# An antibody Fv on the helical face of an Hpt domain

The target is an Hpt domain-containing protein from a Pseudomonadota bacterium. Hpt domains are small helical proteins that relay phosphate groups in bacterial signalling. The binder is an antibody Fv, a VH paired with a VL. Everything said here about poses and binding comes from structure prediction; none of it has been measured.

Target: MEVAMALPRSHNVVEVSEATKKRYLKNLAEQILNLRRAMEKSDFATVREICHRVRGSASLFGLRDLGDACRETEEACLENKPEGIVQGFQVIEVIVSRNSGHAEA

Starting design, VH then VL: VH: QVQLQQSGAELARPGASVKLSCKASGYTFTDQFINWVKQRTGQGLEWIGEIYIGDGKGYYNEKFKGKATLTADKSSSTAYMQLSSLTSEDSAVYFCTRYENNLGKEYQQTEYWGQGTLVTVSA VL: QAVVTQESALTTSPGETVTLTCRSSTGAVKDRNGVNWVQEKPDHLFTGLIGGFLKREPGVPARFSGSLIGDKAALTITGAQTEDEAIYFCALSKDLQLVFGGGTKLTVL

Residues are numbered sequentially along each chain. Binder residues carry a VH or VL label; the others belong to the target.

The starting design sits across a mostly helical surface with a short loop at S42 and D43. VH covers one helix: F33 lies against R36, R37 and E40, E50 forms salt bridges with R37 and K41, and K57 forms one with E30. Y52 rests on L33, and Y59 on R37. From CDR-H3, Y107 reaches S42, F44 and V86, while L103 touches V86. VL closes over the loop and its surroundings. There, F53 contacts F44 and P82, G34 shares a backbone hydrogen bond with S42, and L96 nestles among N34, R37, A38 and T46.

## CDR-L1 and the tip of CDR-H3, around the S42 loop

The first variant carries VL N36Y and is a poorer predicted binder than the starting design, which remains the current lead. N36 only grazes K41, whereas Y36 lies against it and hydrogen-bonds to its backbone. VH K57 also gains contact with L33 and R37. The contacts improve on paper, so they do not explain the drop.

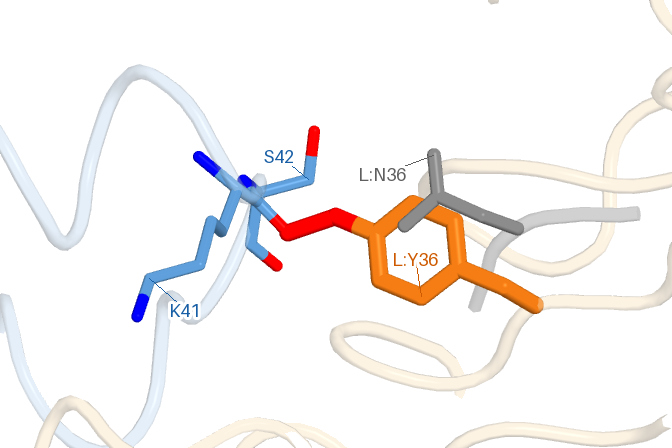
VL N36Y in close-up near K41 and S42, with the old side chain in gray, the new one in orange and the target's residues in blue. Here and below, any dashes link polar atoms that lie close in one sampled model; the description keeps to bonds found in a majority of the models.

Next comes VH G104P, which is predicted to weaken binding severely, so the lead is unchanged. G104 makes no steady contact with the target, and with proline the model finds no pose it can trust. A likely reason is rigidity: proline restricts a backbone that glycine leaves free, between L103 and Y107, which do touch the target.

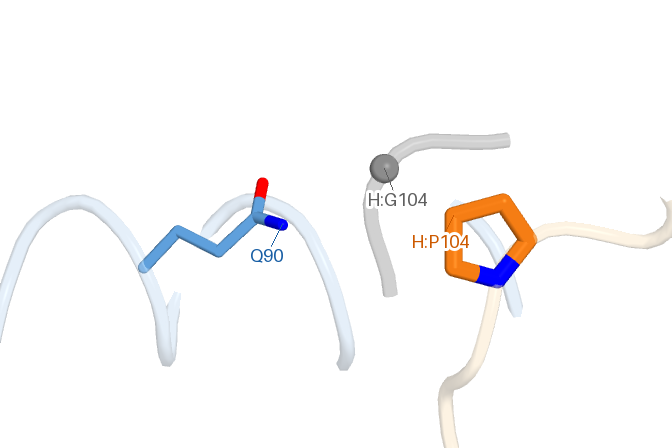
VH G104P, with the variant laid onto the earlier design's pose and the target's Q90 drawn.

A paired variant, VL N33Y/G34K, falls far behind the current lead in the prediction and is dropped. In the lead, N33 lies against F44 and G34 shares its backbone hydrogen bond with S42; no reliable pose survives to show what replaces them. Both new side chains are much larger, which may crowd the loop, but the pair cannot say which mutation does the harm.

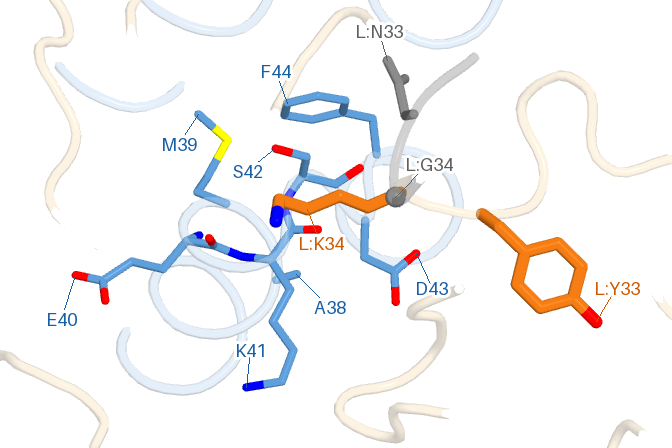
VL N33Y/G34K, with the variant laid onto the earlier design's pose beside target residues including S42, D43 and F44.

Position 34 changes again in VL G34L/S93D, and the modelled interaction becomes far weaker, leaving the lead in place. S93 touches D43 in the lead, and G34 has the same backbone bond as before. Once more the placement is unreliable. An aspartate facing D43 would probably meet like charge, though the leucine could equally be to blame.

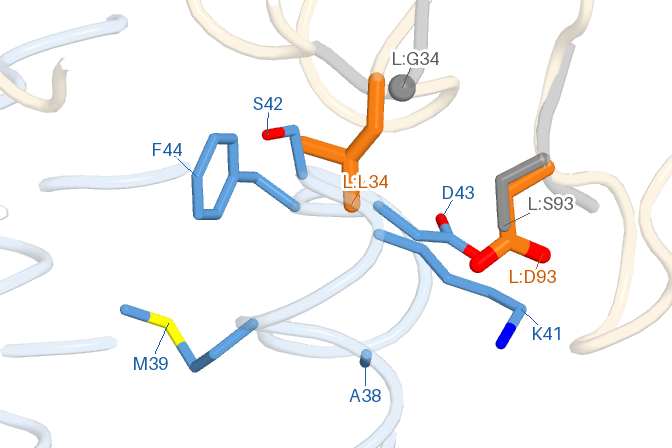
VL G34L/S93D, with the variant laid onto the earlier design's pose beside target residues including K41, S42 and D43.

## CDR-H1 and CDR-H2 on the charged helix

VH E50Y is much inferior by the score, and the current lead stands. E50 is the lead's negative charge between R37 and K41, bridging both. Tyrosine carries no charge to answer those two positive residues, which plausibly accounts for the loss of a dependable pose.

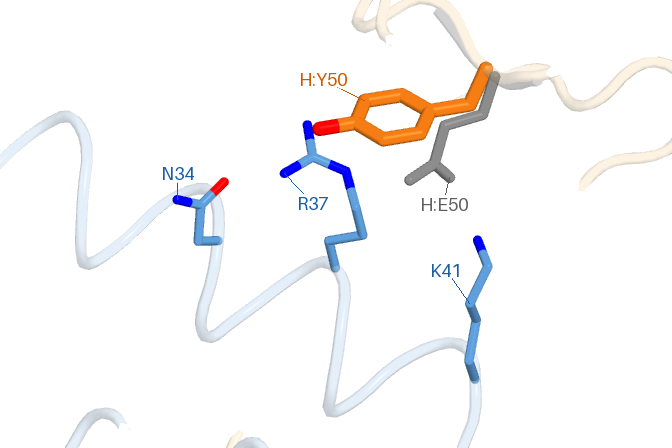
VH E50Y, with the variant laid onto the earlier design's pose beside the target's N34, R37 and K41.

With VH F33N, the prediction comes out level with the lead, and the mutation is not carried forward. F33 spreads over R36, R37 and E40; N33 instead hydrogen-bonds to E40. Around it, VH D31 gains a salt bridge with R36 and Y52 shifts from L33 to R37, while N101 loses its hydrogen bond to the backbone of E40. The new polar contacts seem to offset the lost aromatic surface.

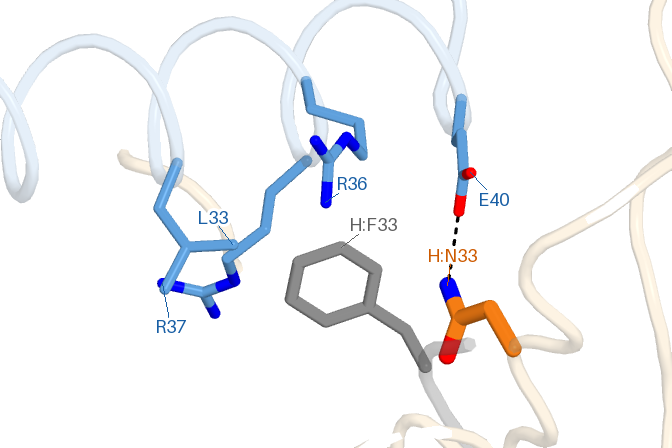
VH F33N in close-up beside the target's L33, R36, R37 and E40.

VH Y59W is a far poorer predicted binder, so the lead keeps its tyrosine. Y59 rests against R37. Tryptophan is also aromatic but larger, and the model cannot place the variant with confidence; the extra bulk may simply not fit.

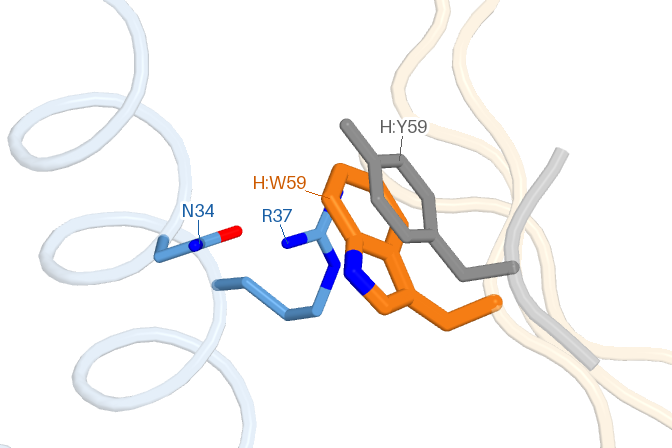
VH Y59W, with the variant laid onto the earlier design's pose beside the target's N34 and R37.

## CDR-L2 and CDR-H2, at opposite ends of the footprint

On the light chain, VL F53Y is predicted to weaken binding drastically and is set aside. F53 sits against F44 and P82, a largely nonpolar patch. Tyrosine keeps the ring but adds a polar hydroxyl, which is perhaps unwelcome there. The variant has no trustworthy pose to confirm this.

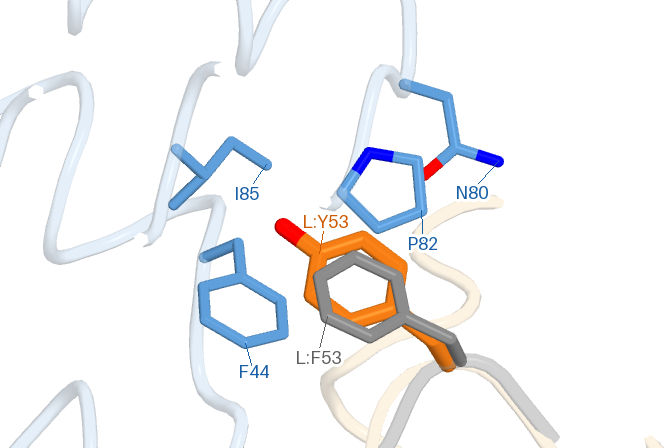
VL F53Y, with the variant laid onto the earlier design's pose beside the target's F44, N80, P82 and I85.

VH K57L scores about the same as the current lead and is not adopted. K57 makes a salt bridge with E30; L57 gives that up, rests on L33 and forms a backbone hydrogen bond to R37. Elsewhere, VH N101 hydrogen-bonds to E40 and the backbone of VL D95 to T46. Nonpolar contact with L33 appears to make up for the missing charge.

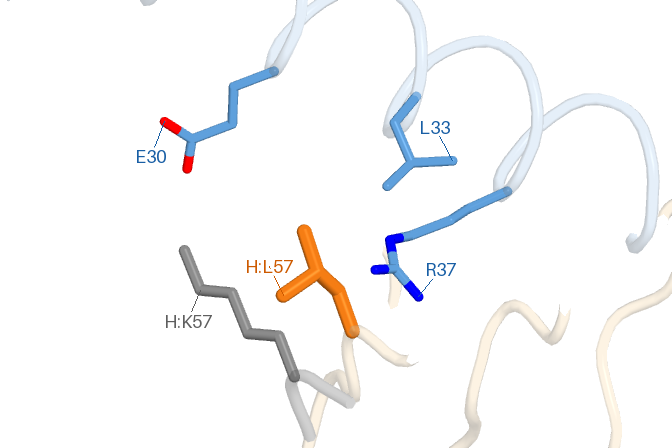
VH K57L in close-up beside the target's E30, L33 and R37.

The same VH position changes in VH K57R/VL L98I, and this variant is a better predicted binder: it becomes the current lead. R57 keeps the salt bridge with E30 and also lies along L33. I98 now rests on K41, which L98 only skimmed. In addition, VH Y52 reaches R36, VH Y99 reaches K41, and VL K94 bridges to E49. Arginine probably suits a spot that offers both a negative charge and a nonpolar neighbor, but the two mutations arrive together and neither can claim the gain.

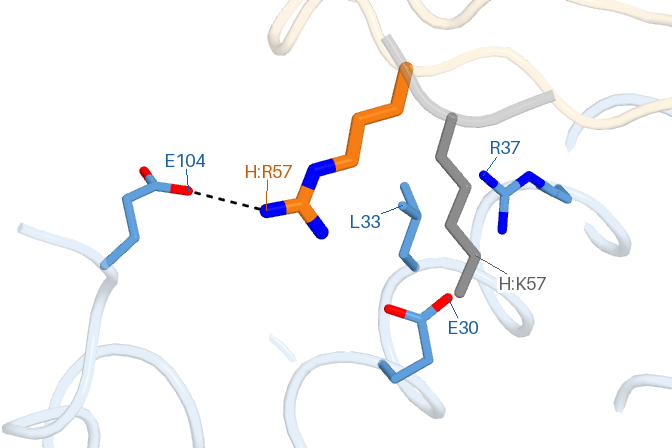
VH K57R in close-up beside the target's E30, L33, R37 and E104.

Tested on that new lead, VH Y52W/VL G52H brings no real change in the prediction, and neither mutation is kept. W52 covers L33 and R36 just as Y52 does. H52 hydrogen-bonds to S42, where G52 made only slight contact. VH Y107 reaches E83 but loses its hydrogen bond to S42, VH N101 loses its bond to the backbone of E40, and VH Y99 leaves K41. Gains and losses seem to cancel.

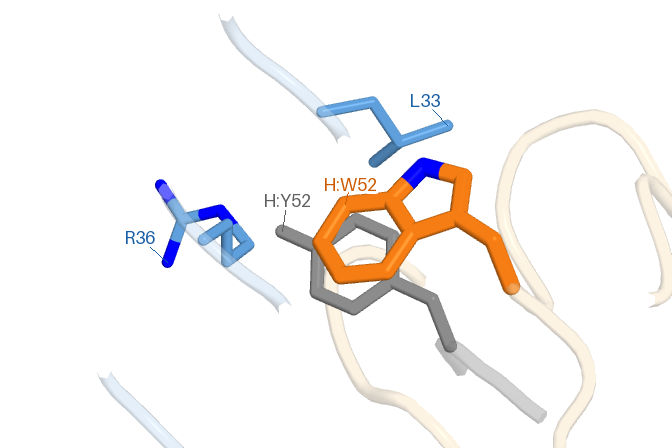
VH Y52W in close-up beside the target's L33 and R36.

## The nonpolar patch at F44 and P82

VL F53L lands far behind the current lead, which keeps its phenylalanine. In this lead F53 touches F44, N80 and P82. Leucine is nonpolar too, but it has no aromatic ring, and that may be what the patch misses; the model offers no firm pose.

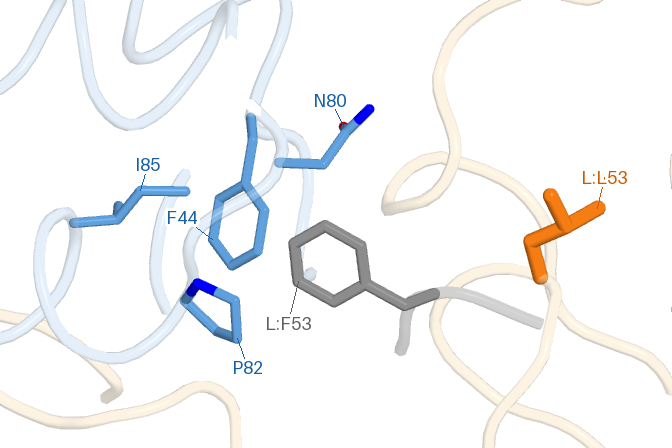
VL F53L, with the variant laid onto the earlier design's pose beside the target's F44, N80, P82 and I85.

From the VH side of the patch, Y107I makes the modelled interaction much weaker and is rejected. Y107 does two jobs in the lead, hydrogen-bonding to S42 and lying against S42, F44, P82 and V86. Isoleucine can offer nonpolar contact but no side-chain hydrogen bond and no ring, a likely reason that confidence in the pose collapses.

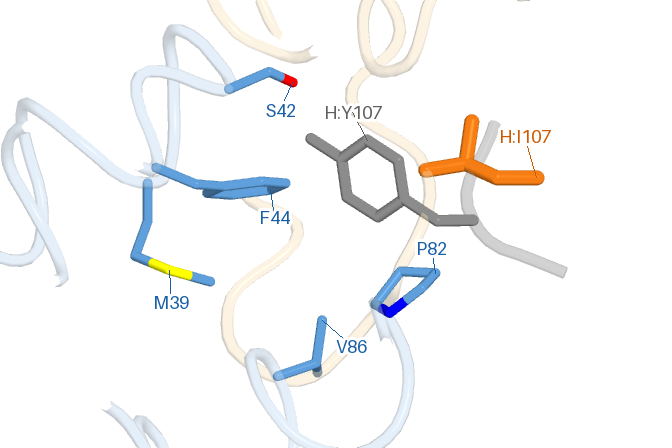
VH Y107I, with the variant laid onto the earlier design's pose beside target residues including S42, F44, P82 and V86.

Back at the VL position, F53P is again greatly inferior by the score, and the lead holds. The contacts at stake are the same three, F44, N80 and P82. Proline is smaller and has no aromatic ring, so it probably cannot fill the space, and no credible pose emerges.

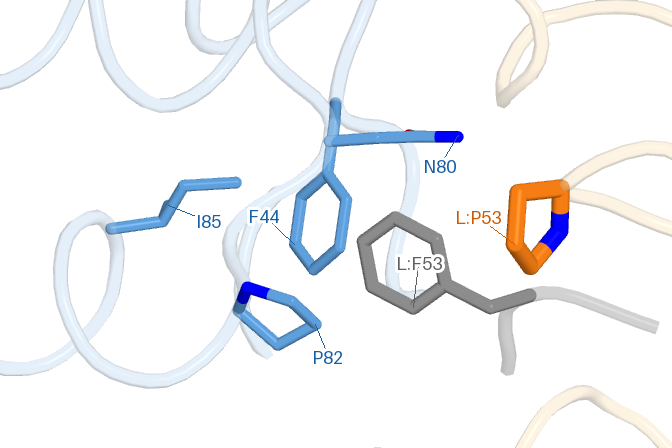
VL F53P in close-up beside the target's F44, N80, P82 and I85.

## CDR-L3 and CDR-H3, over the center of the site

VL K94Y is predicted to strengthen binding and replaces the current lead. The contacts do not explain why. K94 has a salt bridge with E49 and a backbone hydrogen bond to D43, while Y94 merely brushes D43. VH Y52 and Y99 also lose their contacts with R36 and K41, and VL N33 its hydrogen bond to the backbone of F44. The one listed gain is a backbone hydrogen bond from VL L96 to R37.

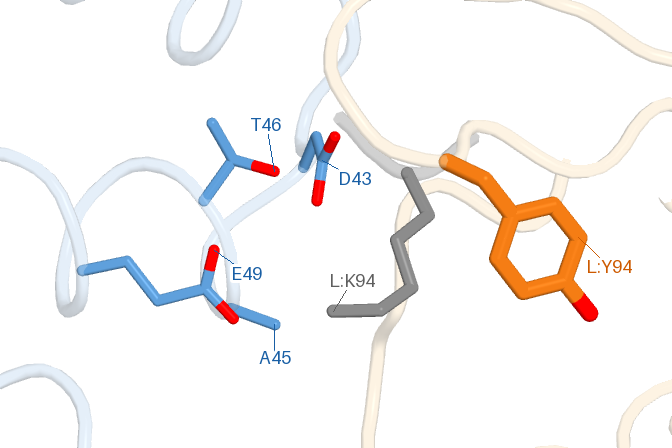
VL K94Y in close-up beside the target's D43, A45, T46 and E49.

VH Y99I, made on this latest lead, comes out far behind it and is discarded. Y99 lies against E40; I99 has no steady contact with the target, and the whole binder settles in a different pose. Losing the larger aromatic side chain may remove something that helps hold the original placement.

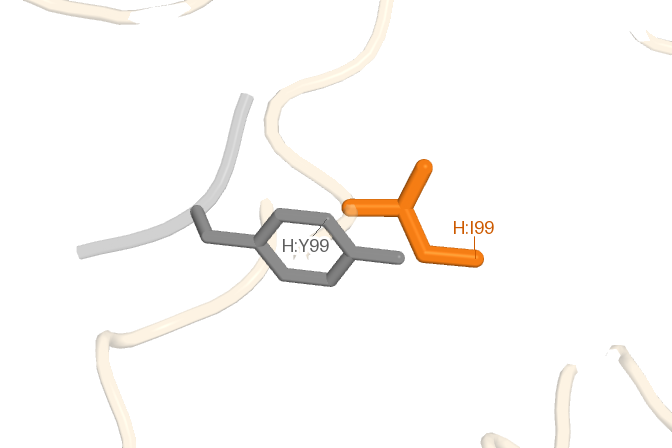
VH Y99I, with the old binder laid onto the new pose and no target residue close enough to be drawn.

VL D95G proves a much poorer predicted binder, and D95 stays. This is a surprise on charge alone, since D95 sits near E49, another negative residue. Glycine's flexibility might loosen the loop that positions neighboring L96, but without a reliable pose the contacts cannot settle it.

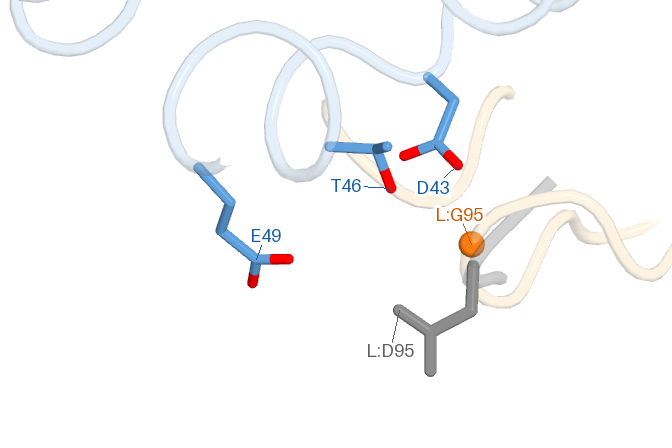
VL D95G, with the variant laid onto the earlier design's pose beside the target's D43, T46 and E49.

VH N101F is superior by the score and becomes the current lead. N101 only skims M39 and E40, whereas F101 lies against both and extends to V86 and F89. VH L103 also picks up E83. A large nonpolar ring plausibly suits M39, V86 and F89 better than a small polar amide does.

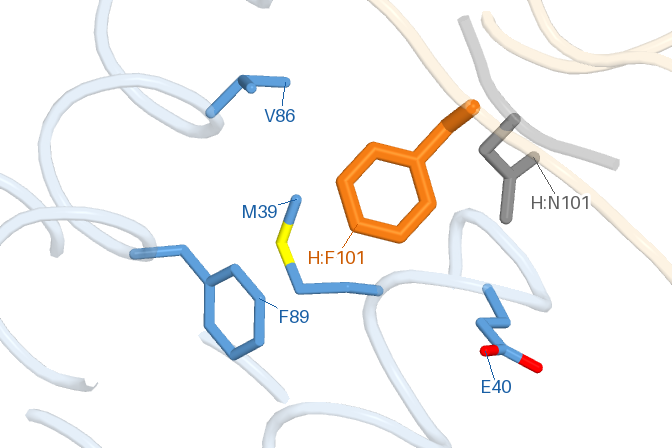
VH N101F in close-up beside the target's M39, E40, V86 and F89.

## The overall best design

That variant ends the run as the overall best, and it is a far better predicted binder than the starting design. It carries VH K57R and N101F with VL K94Y and L98I.

Final design, VH then VL: VH: QVQLQQSGAELARPGASVKLSCKASGYTFTDQFINWVKQRTGQGLEWIGEIYIGDGRGYYNEKFKGKATLTADKSSSTAYMQLSSLTSEDSAVYFCTRYEFNLGKEYQQTEYWGQGTLVTVSA VL: QAVVTQESALTTSPGETVTLTCRSSTGAVKDRNGVNWVQEKPDHLFTGLIGGFLKREPGVPARFSGSLIGDKAALTITGAQTEDEAIYFCALSYDLQIVFGGGTKLTVL

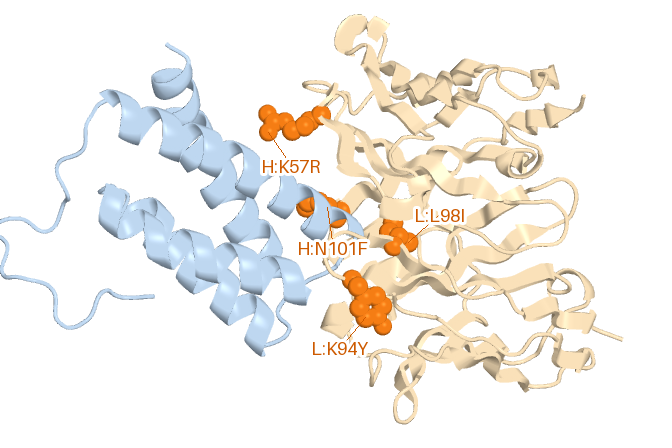
The whole final complex, with the target in pale blue, the binder in pale orange and the side chains that differ from the start as orange spheres.

## What this target wants from a binder

The predictions favor a binder that matches charge along the helix and puts aromatic side chains into the nonpolar patches. Against R37 and K41, VH 50 should stay acidic; tyrosine fails there. VH 57 faces E30 and L33. Lysine and leucine score alike, and arginine, which serves both neighbors, appears in an improved design, though alongside VL L98I. VH 59 favors tyrosine over tryptophan. VH 33 is more tolerant, with phenylalanine and asparagine about equal, and VH 52 seems to accept tyrosine or tryptophan, though the latter was tried only together with VL G52H.

Around F44 and P82, VL 53 is the strictest position: tyrosine, leucine and proline all fail where phenylalanine works. VH 107 needs tyrosine's mix of ring and hydrogen bonding rather than isoleucine. VH 101 rewards a large aromatic over M39, V86 and F89, and VH 99 favors tyrosine over isoleucine.

Near the S42 loop, caution pays. Both variants that enlarge VL G34 fail badly, though each also changes another residue, and VL N36Y loses ground despite added contacts. Proline at VH 104 and glycine at VL 95 are best avoided. Tyrosine beats lysine at VL 94 for reasons the contacts leave open, a reminder that a longer list of contacts does not guarantee a better prediction.